How does a binder grip a surface that offers mostly greasy side chains, which give little directional guidance, and only scattered polar groups? That is the problem posed by this site on the antitoxin Xre/MbcA/ParS-like toxin-binding domain-containing protein from Croceicoccus pelagius. Its helices and loops display valines, isoleucines, prolines and tryptophans, with a few arginines, serines and asparagines among them.

The target sequence: MLSANVAIGIRQVTRNFLYSPAELTDRLDLHFNEATVLKLNKLKTRALLSSIVDDLRVIVGDRSVVNWIRASNPSFEGRSAIEVMLGDAHGVERVQRYVKAVAINPW

The binder is a nanobody (VHH), which starts as: DVQLQESGGGSVQAGGSLTLSCTASGLLVDSLLMGWYRQAPGKERELIATILSNGRTKYKDSVQGRFIITRDNTGDNTKSTVTLQMNRLKPEDTAVYYCNTKDPLTGVQTWGQGTRVTVSS

Here is the predicted structure of the unmutated complex.
Amino acid sequence: MLSANVAIGIRQVTRNFLYSPAELTDRLDLHFNEATVLKLNKLKTRALLSSIVDDLRVIVGDRSVVNWIRASNPSFEGRSAIEVMLGDAHGVERVQRYVKAVAINPW
Amino acid sequence: DVQLQESGGGSVQAGGSLTLSCTASGLLVDSLLMGWYRQAPGKERELIATILSNGRTKYKDSVQGRFIITRDNTGDNTKSTVTLQMNRLKPEDTAVYYCNTKDPLTGVQTWGQGTRVTVSS
């Protein structure tokens, strides 16, 4: 078994890292108009989206982040998370709260 | 939908080892929690071991240190295989072991048919 310190080091304390607008666009596979509507240059929006991306990476893995954000989701009345974020007042906050709750107890 | 294929199981003497395997097939299965529950006669089904897409694990206390779950999500997100290595088996480990997948974000679960494990004293 690998030592606990090595395993912990792989997961490093970077959870509070803020992704740049370019990194968020890439990790969420945002179209130009979606990036514009989300206002990626706003610090609060970057923080919320960074939280969503980091938690999803842990829960579903890097490869599934984009698919999850765009899939129809019963928790959002059949809409996708991206539809909620683009269309609802406080939609990004709603998605962030949902994903954070799962990340705290994914089991 | 997710399809599960289980293998392994059988009878062993106390102190022996067994390996269970479960392969999930379907869309985005590498994003699912995978693992095993077990149900002994007269008892409720209980979580034994589970593993996230990123390899993070959780074990029931009574099997920690004896059971090892590992996961292979190689290259293709339509198949994911988990293996449960069960060491130093005890008669109280006798149960039907069910492979399980759970979507951590929706809670939707899929269950295998179950694999009997019998540990004789």

Nothing here is measured in a lab: both the structures and the effect of each replacement are computed. Residues are numbered sequentially along each chain, not by an antibody scheme. Each mutant is made from, and compared with, the parent sequence, meaning the best design up to that point.

## Mutant 1: S31Y

S31Y, in CDR1, is predicted to impair binding. The binder's Ser31 rests against target Val60, whereas the tyrosine version cannot be placed on the target with any certainty. The ring may not fit the interface as it stands, but there are no reliable contacts to confirm that. The parent sequence is unchanged.

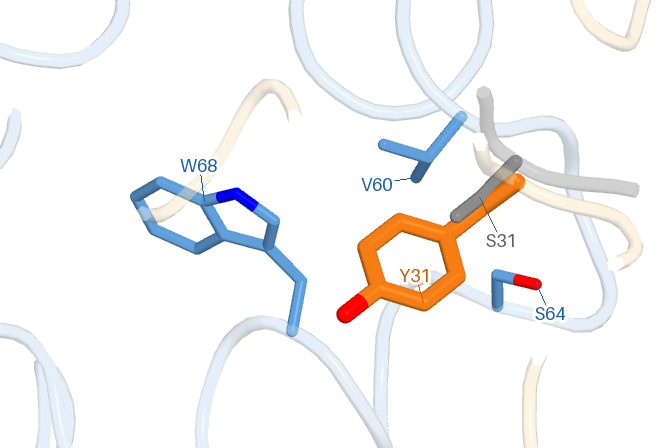
S31Y, with the old side chain in gray, the new one in orange, and target Val60, Ser64 and Trp68 in blue. Dashes in these pictures mark polar contacts in a single prediction; the text goes by what most predictions agree on, which may be fewer bonds.

## Mutant 2: P104F

With P104F in CDR3, the modelled interaction gets much stronger. Proline touches target Ile59 and Val60; phenylalanine keeps Ile59 and trades Val60 for Val102 and Pro106. Its projecting ring probably bridges hydrophobic groups that the compact proline cannot span. Elsewhere, binder Asn54 now meets target Val58, and binder Leu105 reaches target Ala71 and Asn73. This mutant becomes the parent sequence.

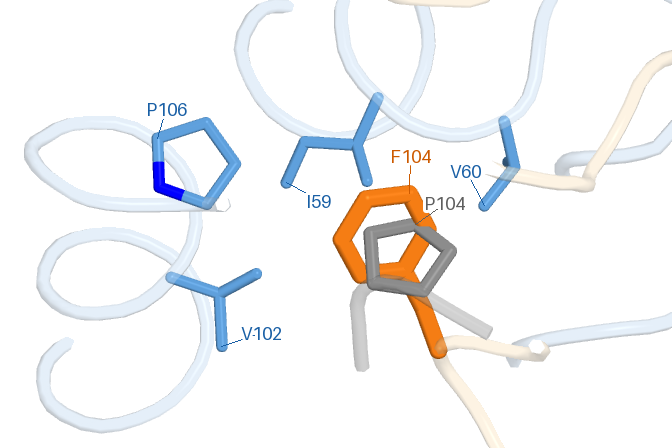
P104F beside target Ile59, Val60, Val102 and Pro106.

## Mutant 3: L28F/L52F

The double replacement L28F/L52F ranks higher. In CDR1, Leu28 touches target Asn67, but Phe28 finds no lasting partner. In CDR2, position 52 moves from target Pro106 and Trp107 to Val58, Ala103 and Pro106, a nonpolar patch well suited to a ring. Binder Leu33 and Leu47 also gain contacts, while hydrogen bonds to target Arg63 and Ser64 are lost. Phe52 looks the likelier contributor, but neither replacement is tested alone. Both are carried forward.

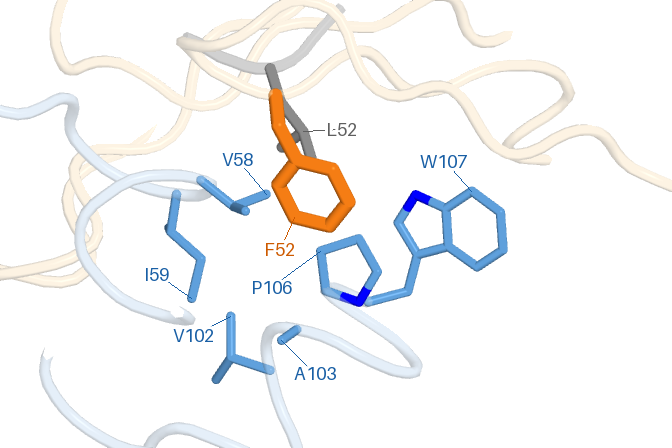
L52F among target Val58, Ala103, Pro106 and Trp107.

## Mutant 4: L105Y

L105Y, in CDR3, is predicted to be strongly deleterious. Leucine lies against target Trp68, Ala71 and Asn73; tyrosine exchanges Asn73 for Asn67. Binder Ser31 gains hydrogen bonds, but binder Leu33 loses target Ile59. The larger ring may be nudging the nanobody out of its better seating. Leu105 stays.

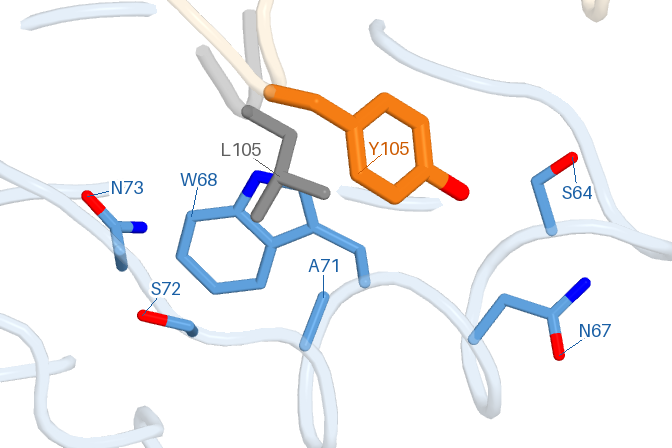
L105Y with target Asn67, Trp68, Ala71 and Asn73.

## Mutant 5: L105W

L105W ranks far lower than the parent sequence. Leucine's contacts with target Trp68, Ala71 and Asn73 give way to a complex too uncertain to interpret. Taken with the tyrosine result, this suggests that the spot suits a branched aliphatic side chain better than a broad, rigid ring.

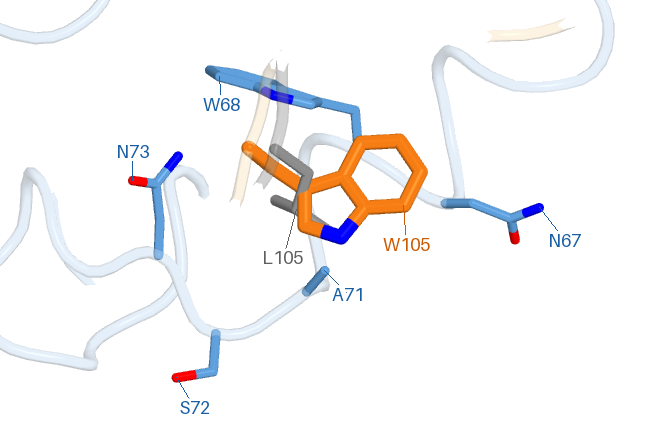
L105W near target Trp68, Ala71 and Asn73.

## Mutant 6: F52T

The modelled interaction gets weaker with F52T. Threonine touches target Val58 and Ile59 and hydrogen-bonds to the Val58 backbone, but gives up the ring's contacts with Ala103 and Pro106. The new bond apparently does not repay the hydrophobic coverage lost with a short side chain, so Phe52 is kept.

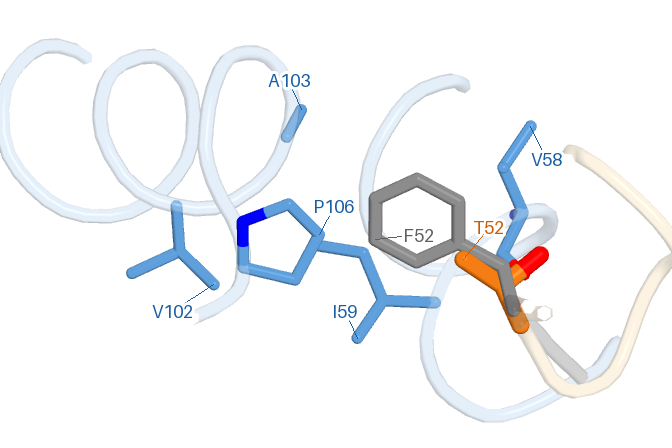
F52T with target Val58, Ile59, Ala103 and Pro106.

## Mutant 7: N54Y

N54Y, in CDR2, is predicted to impair binding. Asn54 leans on target Val58, and their backbones share a hydrogen bond. Tyrosine preserves both interactions and adds a contact with target Arg57, so the contacts do not explain the decline. Asparagine remains in place.

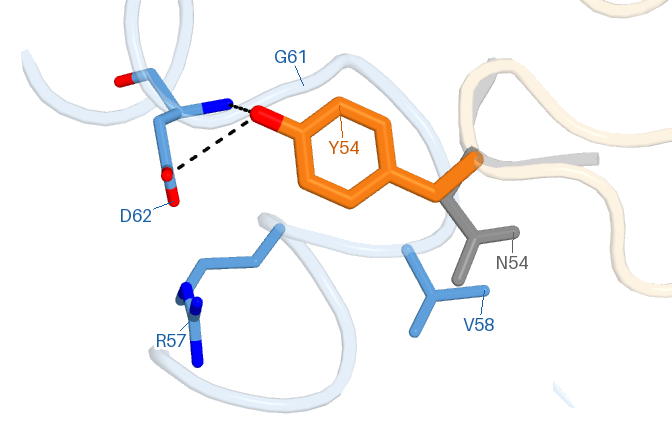
N54Y beside target Arg57, Val58, Gly61 and Asp62.

## Mutant 8: K102F/L105F

Combining two CDR3 replacements, K102F/L105F, makes the modelled interaction much weaker. In the parent sequence, Lys102 only grazes target Pro106 and Trp107, while Leu105 sits against Trp68, Ala71 and Asn73. The mutant has no dependable binding geometry and is set aside. The result fits the other rings tried at 105, although losing the lysine could also be responsible.

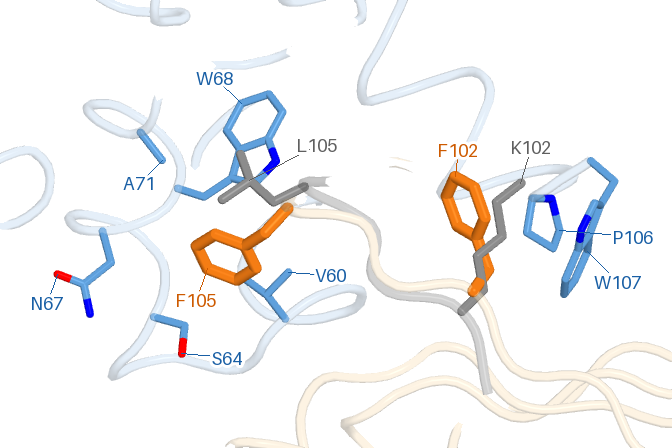
K102F/L105F with target Trp68, Ala71, Pro106 and Trp107.

## Mutant 9: S31Y

S31Y, now made in a parent sequence carrying L28F/L52F/P104F, is predicted to improve binding greatly. Tyrosine keeps serine's contact with target Val60 and extends to Trp68. Binder Asp30 gains a hydrogen bond to target Ser64, and binder Leu33 shifts from target Ile59 to Val102, although binder Thr50 and Ser53 lose hydrogen bonds. Tyr31 is carried forward.

The same replacement ranks lower in the starting design. The intervening changes may seat the nanobody so that the ring has somewhere to go, a reminder that a replacement's effect depends on its surroundings.

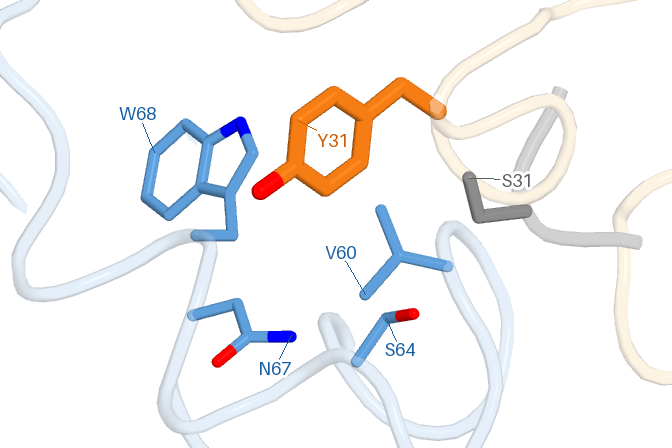
S31Y with target Val60, Ser64, Asn67 and Trp68.

## Mutant 10: F104W

F104W ranks far lower. In the current parent sequence, Phe104 nestles among target Ile59, Trp68, Tyr98, Val99 and Val102, and its backbone hydrogen-bonds to Trp68. Tryptophan touches all of these plus Leu56 and Val60, but loses that bond. Extra contacts need not mean a better fit: the larger ring probably crowds the pocket.

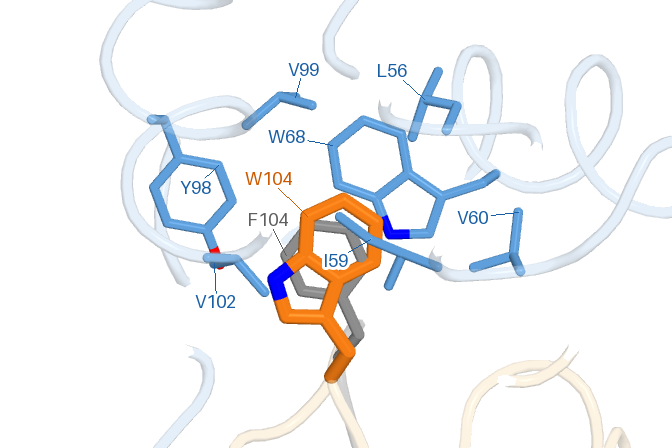
F104W among target Leu56, Ile59, Val60, Trp68, Tyr98, Val99 and Val102.

## Mutant 11: F104Y

F104Y adds only a hydroxyl, and is predicted to impair binding severely. Tyrosine occupies the same pocket but loses target Val99 and the backbone hydrogen bond to Trp68, while binder Phe52 slips off target Ala103. Burying a hydroxyl without a partner is generally costly, and its extra length may also displace the ring.

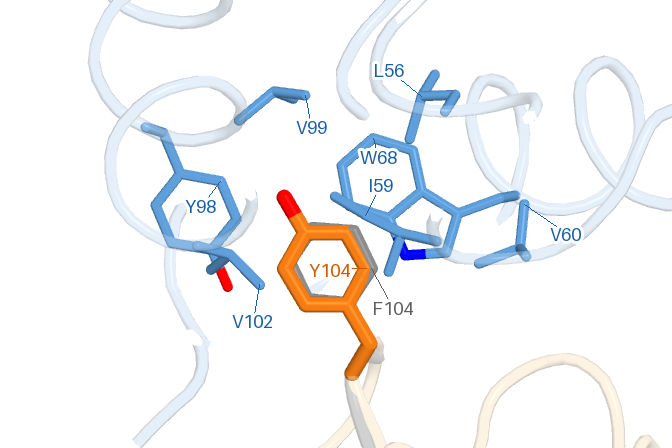
F104Y with target Ile59, Trp68, Tyr98, Val99 and Val102.

## Mutant 12: T50W/F104W

T50W/F104W is predicted to be highly deleterious. In CDR2, Trp50 touches target Pro106 and Trp107, just as threonine does. Trp104 again reaches target Leu56 and Val60, but loses Val99, and its backbone hydrogen bond switches from Trp68 to Tyr98. Because F104W alone ranks far lower, all we learn about Trp50 is that it offers no rescue. Neither is kept.

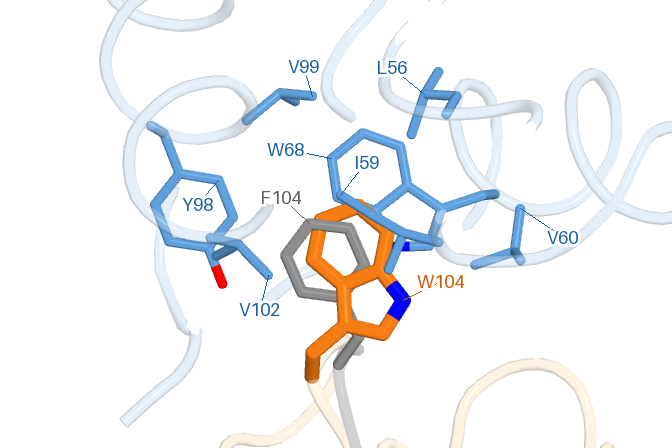
F104W in the double mutant, with target Leu56, Val60, Trp68 and Tyr98.

## Mutant 13: F52Y

F52Y is predicted to be neutral. Tyrosine retains the ring's contacts with target Val58, Ile59, Ala103 and Pro106, and adds hydrogen bonds to the backbone of Val102 and Ala103. Here the hydroxyl finds partners, but these may only compensate for the water it leaves behind. The parent sequence keeps Phe52.

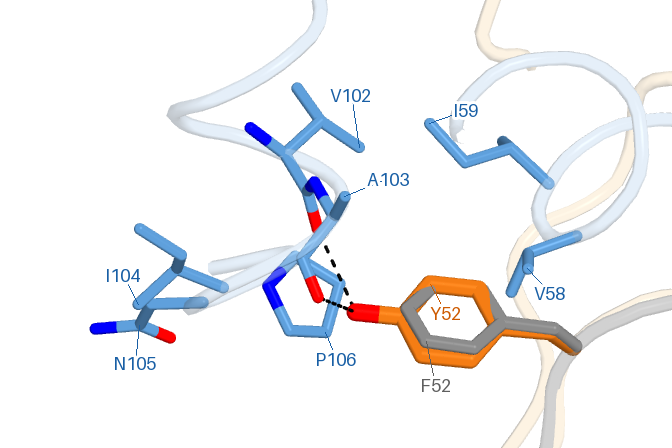
F52Y beside target Val58, Ile59, Val102, Ala103 and Pro106.

## Mutant 14: D30N

With D30N in CDR1, the modelled interaction gets far weaker. Asp30 forms a salt bridge with target Arg63 and a hydrogen bond with Ser64. Asparagine, similar in shape but uncharged, still bonds to Ser64 and adds the Val60 backbone, yet the salt bridge disappears. Binder Tyr31 also loses target Trp68, and binder Thr74 loses its backbone bond to Arg63. The negative charge seems to anchor this region, and Asp30 stays.

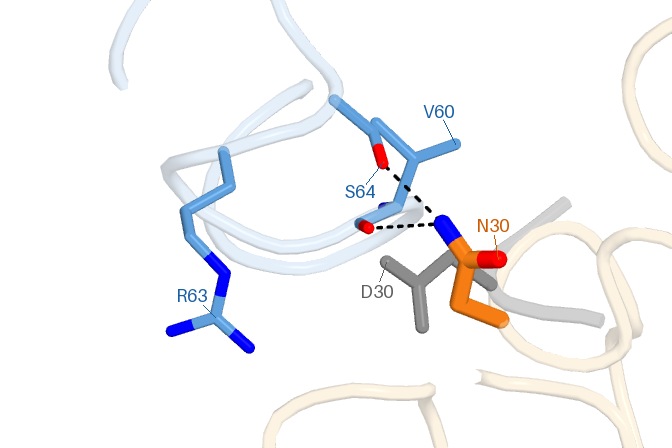
D30N with target Val60, Arg63 and Ser64.

## Mutant 15: F52R

F52R ranks much lower. Arginine still touches target Val58, Ile59 and Pro106 and hydrogen-bonds to the Val102 backbone, but loses Ala103. Next door, binder Ser53 and Asn54 lose their backbone bonds to target Ile59 and Val58. A flexible, charged side chain is probably a poor substitute for a ring on this nonpolar patch.

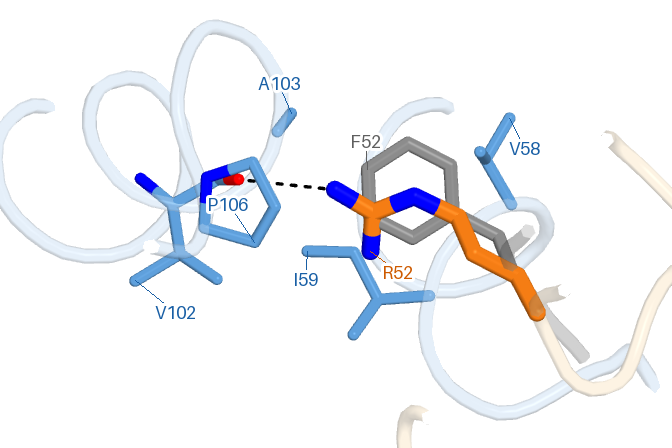
F52R among target Val58, Ile59, Val102, Ala103 and Pro106.

## Mutant 16: Y31G

Removing the side chain with Y31G is predicted to impair binding sharply. Tyrosine lies against target Val60 and Trp68, whereas glycine merely brushes Ile59 and Val60. Binder Asp30 also loses its hold on target Ser64, and new contacts elsewhere do not compensate. Lost packing and a more flexible CDR1 could both contribute. Tyr31 is retained.

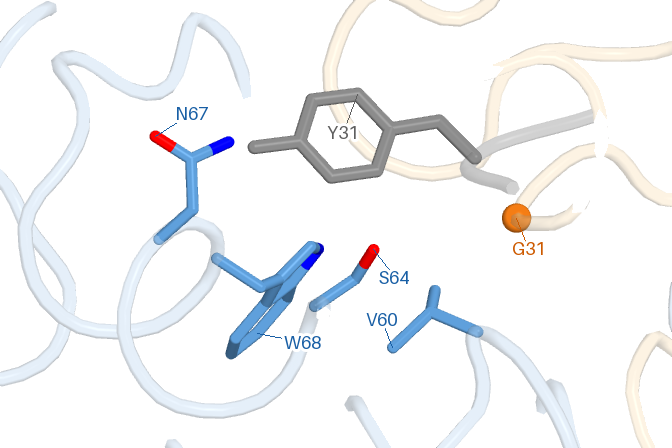
Y31G near target Val60, Ser64, Asn67 and Trp68.

## Mutant 17: S53I/L105Y

S53I/L105Y ranks far below the parent sequence. Ser53, in CDR2, touches target Val60 and pairs its backbone with that of Ile59, while Leu105 meets target Trp68, Ala71 and Asn73. The mutant's placement is too uncertain to assign new contacts. L105Y alone is predicted to be strongly deleterious in an earlier background, so the effect of Ile53 remains unknown.

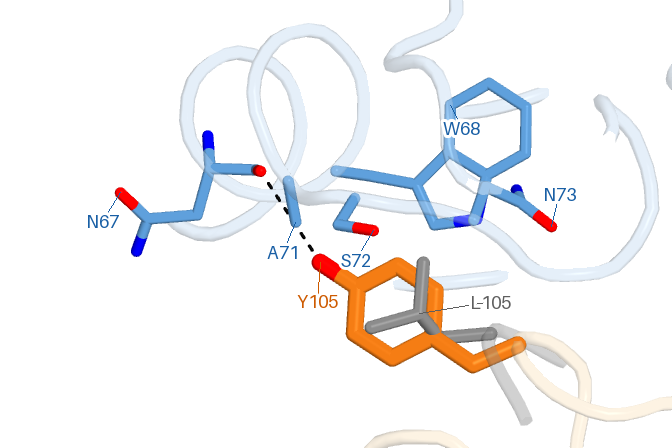
L105Y in the double mutant, with target Asn67, Trp68, Ala71 and Asn73.

## Mutant 18: N54E

N54E leaves the modelled interaction about the same. Like asparagine, glutamate rests on target Val58 and shares a backbone hydrogen bond with it. That bond requires no particular side chain, which may explain the tolerance, though the lower rank of N54Y shows that it has limits. Asn54 is kept.

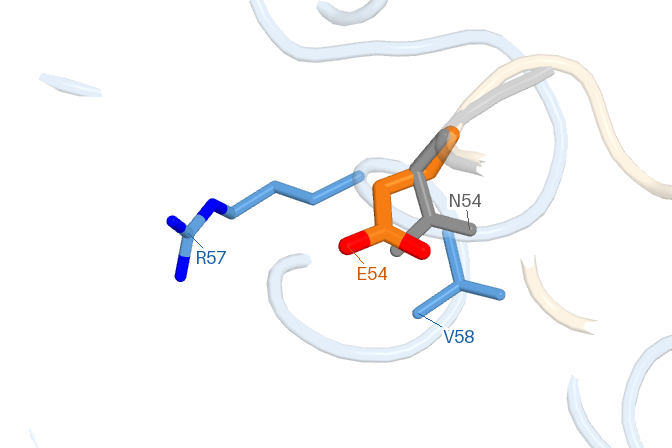
N54E beside target Arg57 and Val58.

## What this target wants

The best design overall is mutant 9, which carries L28F/S31Y/L52F/P104F. It ranks far higher than the starting nanobody, and its interface is predicted with confidence.

Its sequence: DVQLQESGGGSVQAGGSLTLSCTASGLFVDYLLMGWYRQAPGKERELIATIFSNGRTKYKDSVQGRFIITRDNTGDNTKSTVTLQMNRLKPEDTAVYYCNTKDFLTGVQTWGQGTRVTVSS

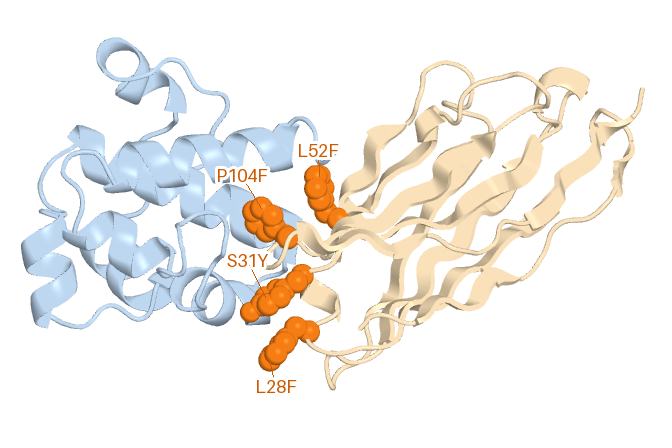
The final complex, with the target in pale blue, the binder in pale orange, and side chains that differ from the start as orange spheres.

The predictions favor hydrophobic side chains of closely matched size. Binder position 104 wants phenylalanine, in the pocket formed by target Ile59, Trp68, Tyr98, Val99 and Val102. Position 52 takes phenylalanine or tyrosine across target Val58, Ile59, Ala103 and Pro106. Tyrosine at 31 covers target Val60 and Trp68, but is favored only with the other retained replacements in place. At 105, leucine outranks every alternative tried. Phe28 comes along without a stable contact of its own.

Around this core, the predictions favor a negative charge at binder position 30, facing target Arg63. The best design also pairs the backbone of its Ser53 and Asn54 with target Ile59 and Val58, and surrounds target Trp107 with its Leu33, Leu47 and Thr50.

The modelled choices to avoid are tryptophan or tyrosine at 104, aromatic rings at 105, threonine or arginine at 52, tyrosine at 54, glycine at 31 and loss of the charge at 30. On this surface, added bulk or an extra hydrogen bond does not by itself improve predicted binding; shape and charge have to suit the spot.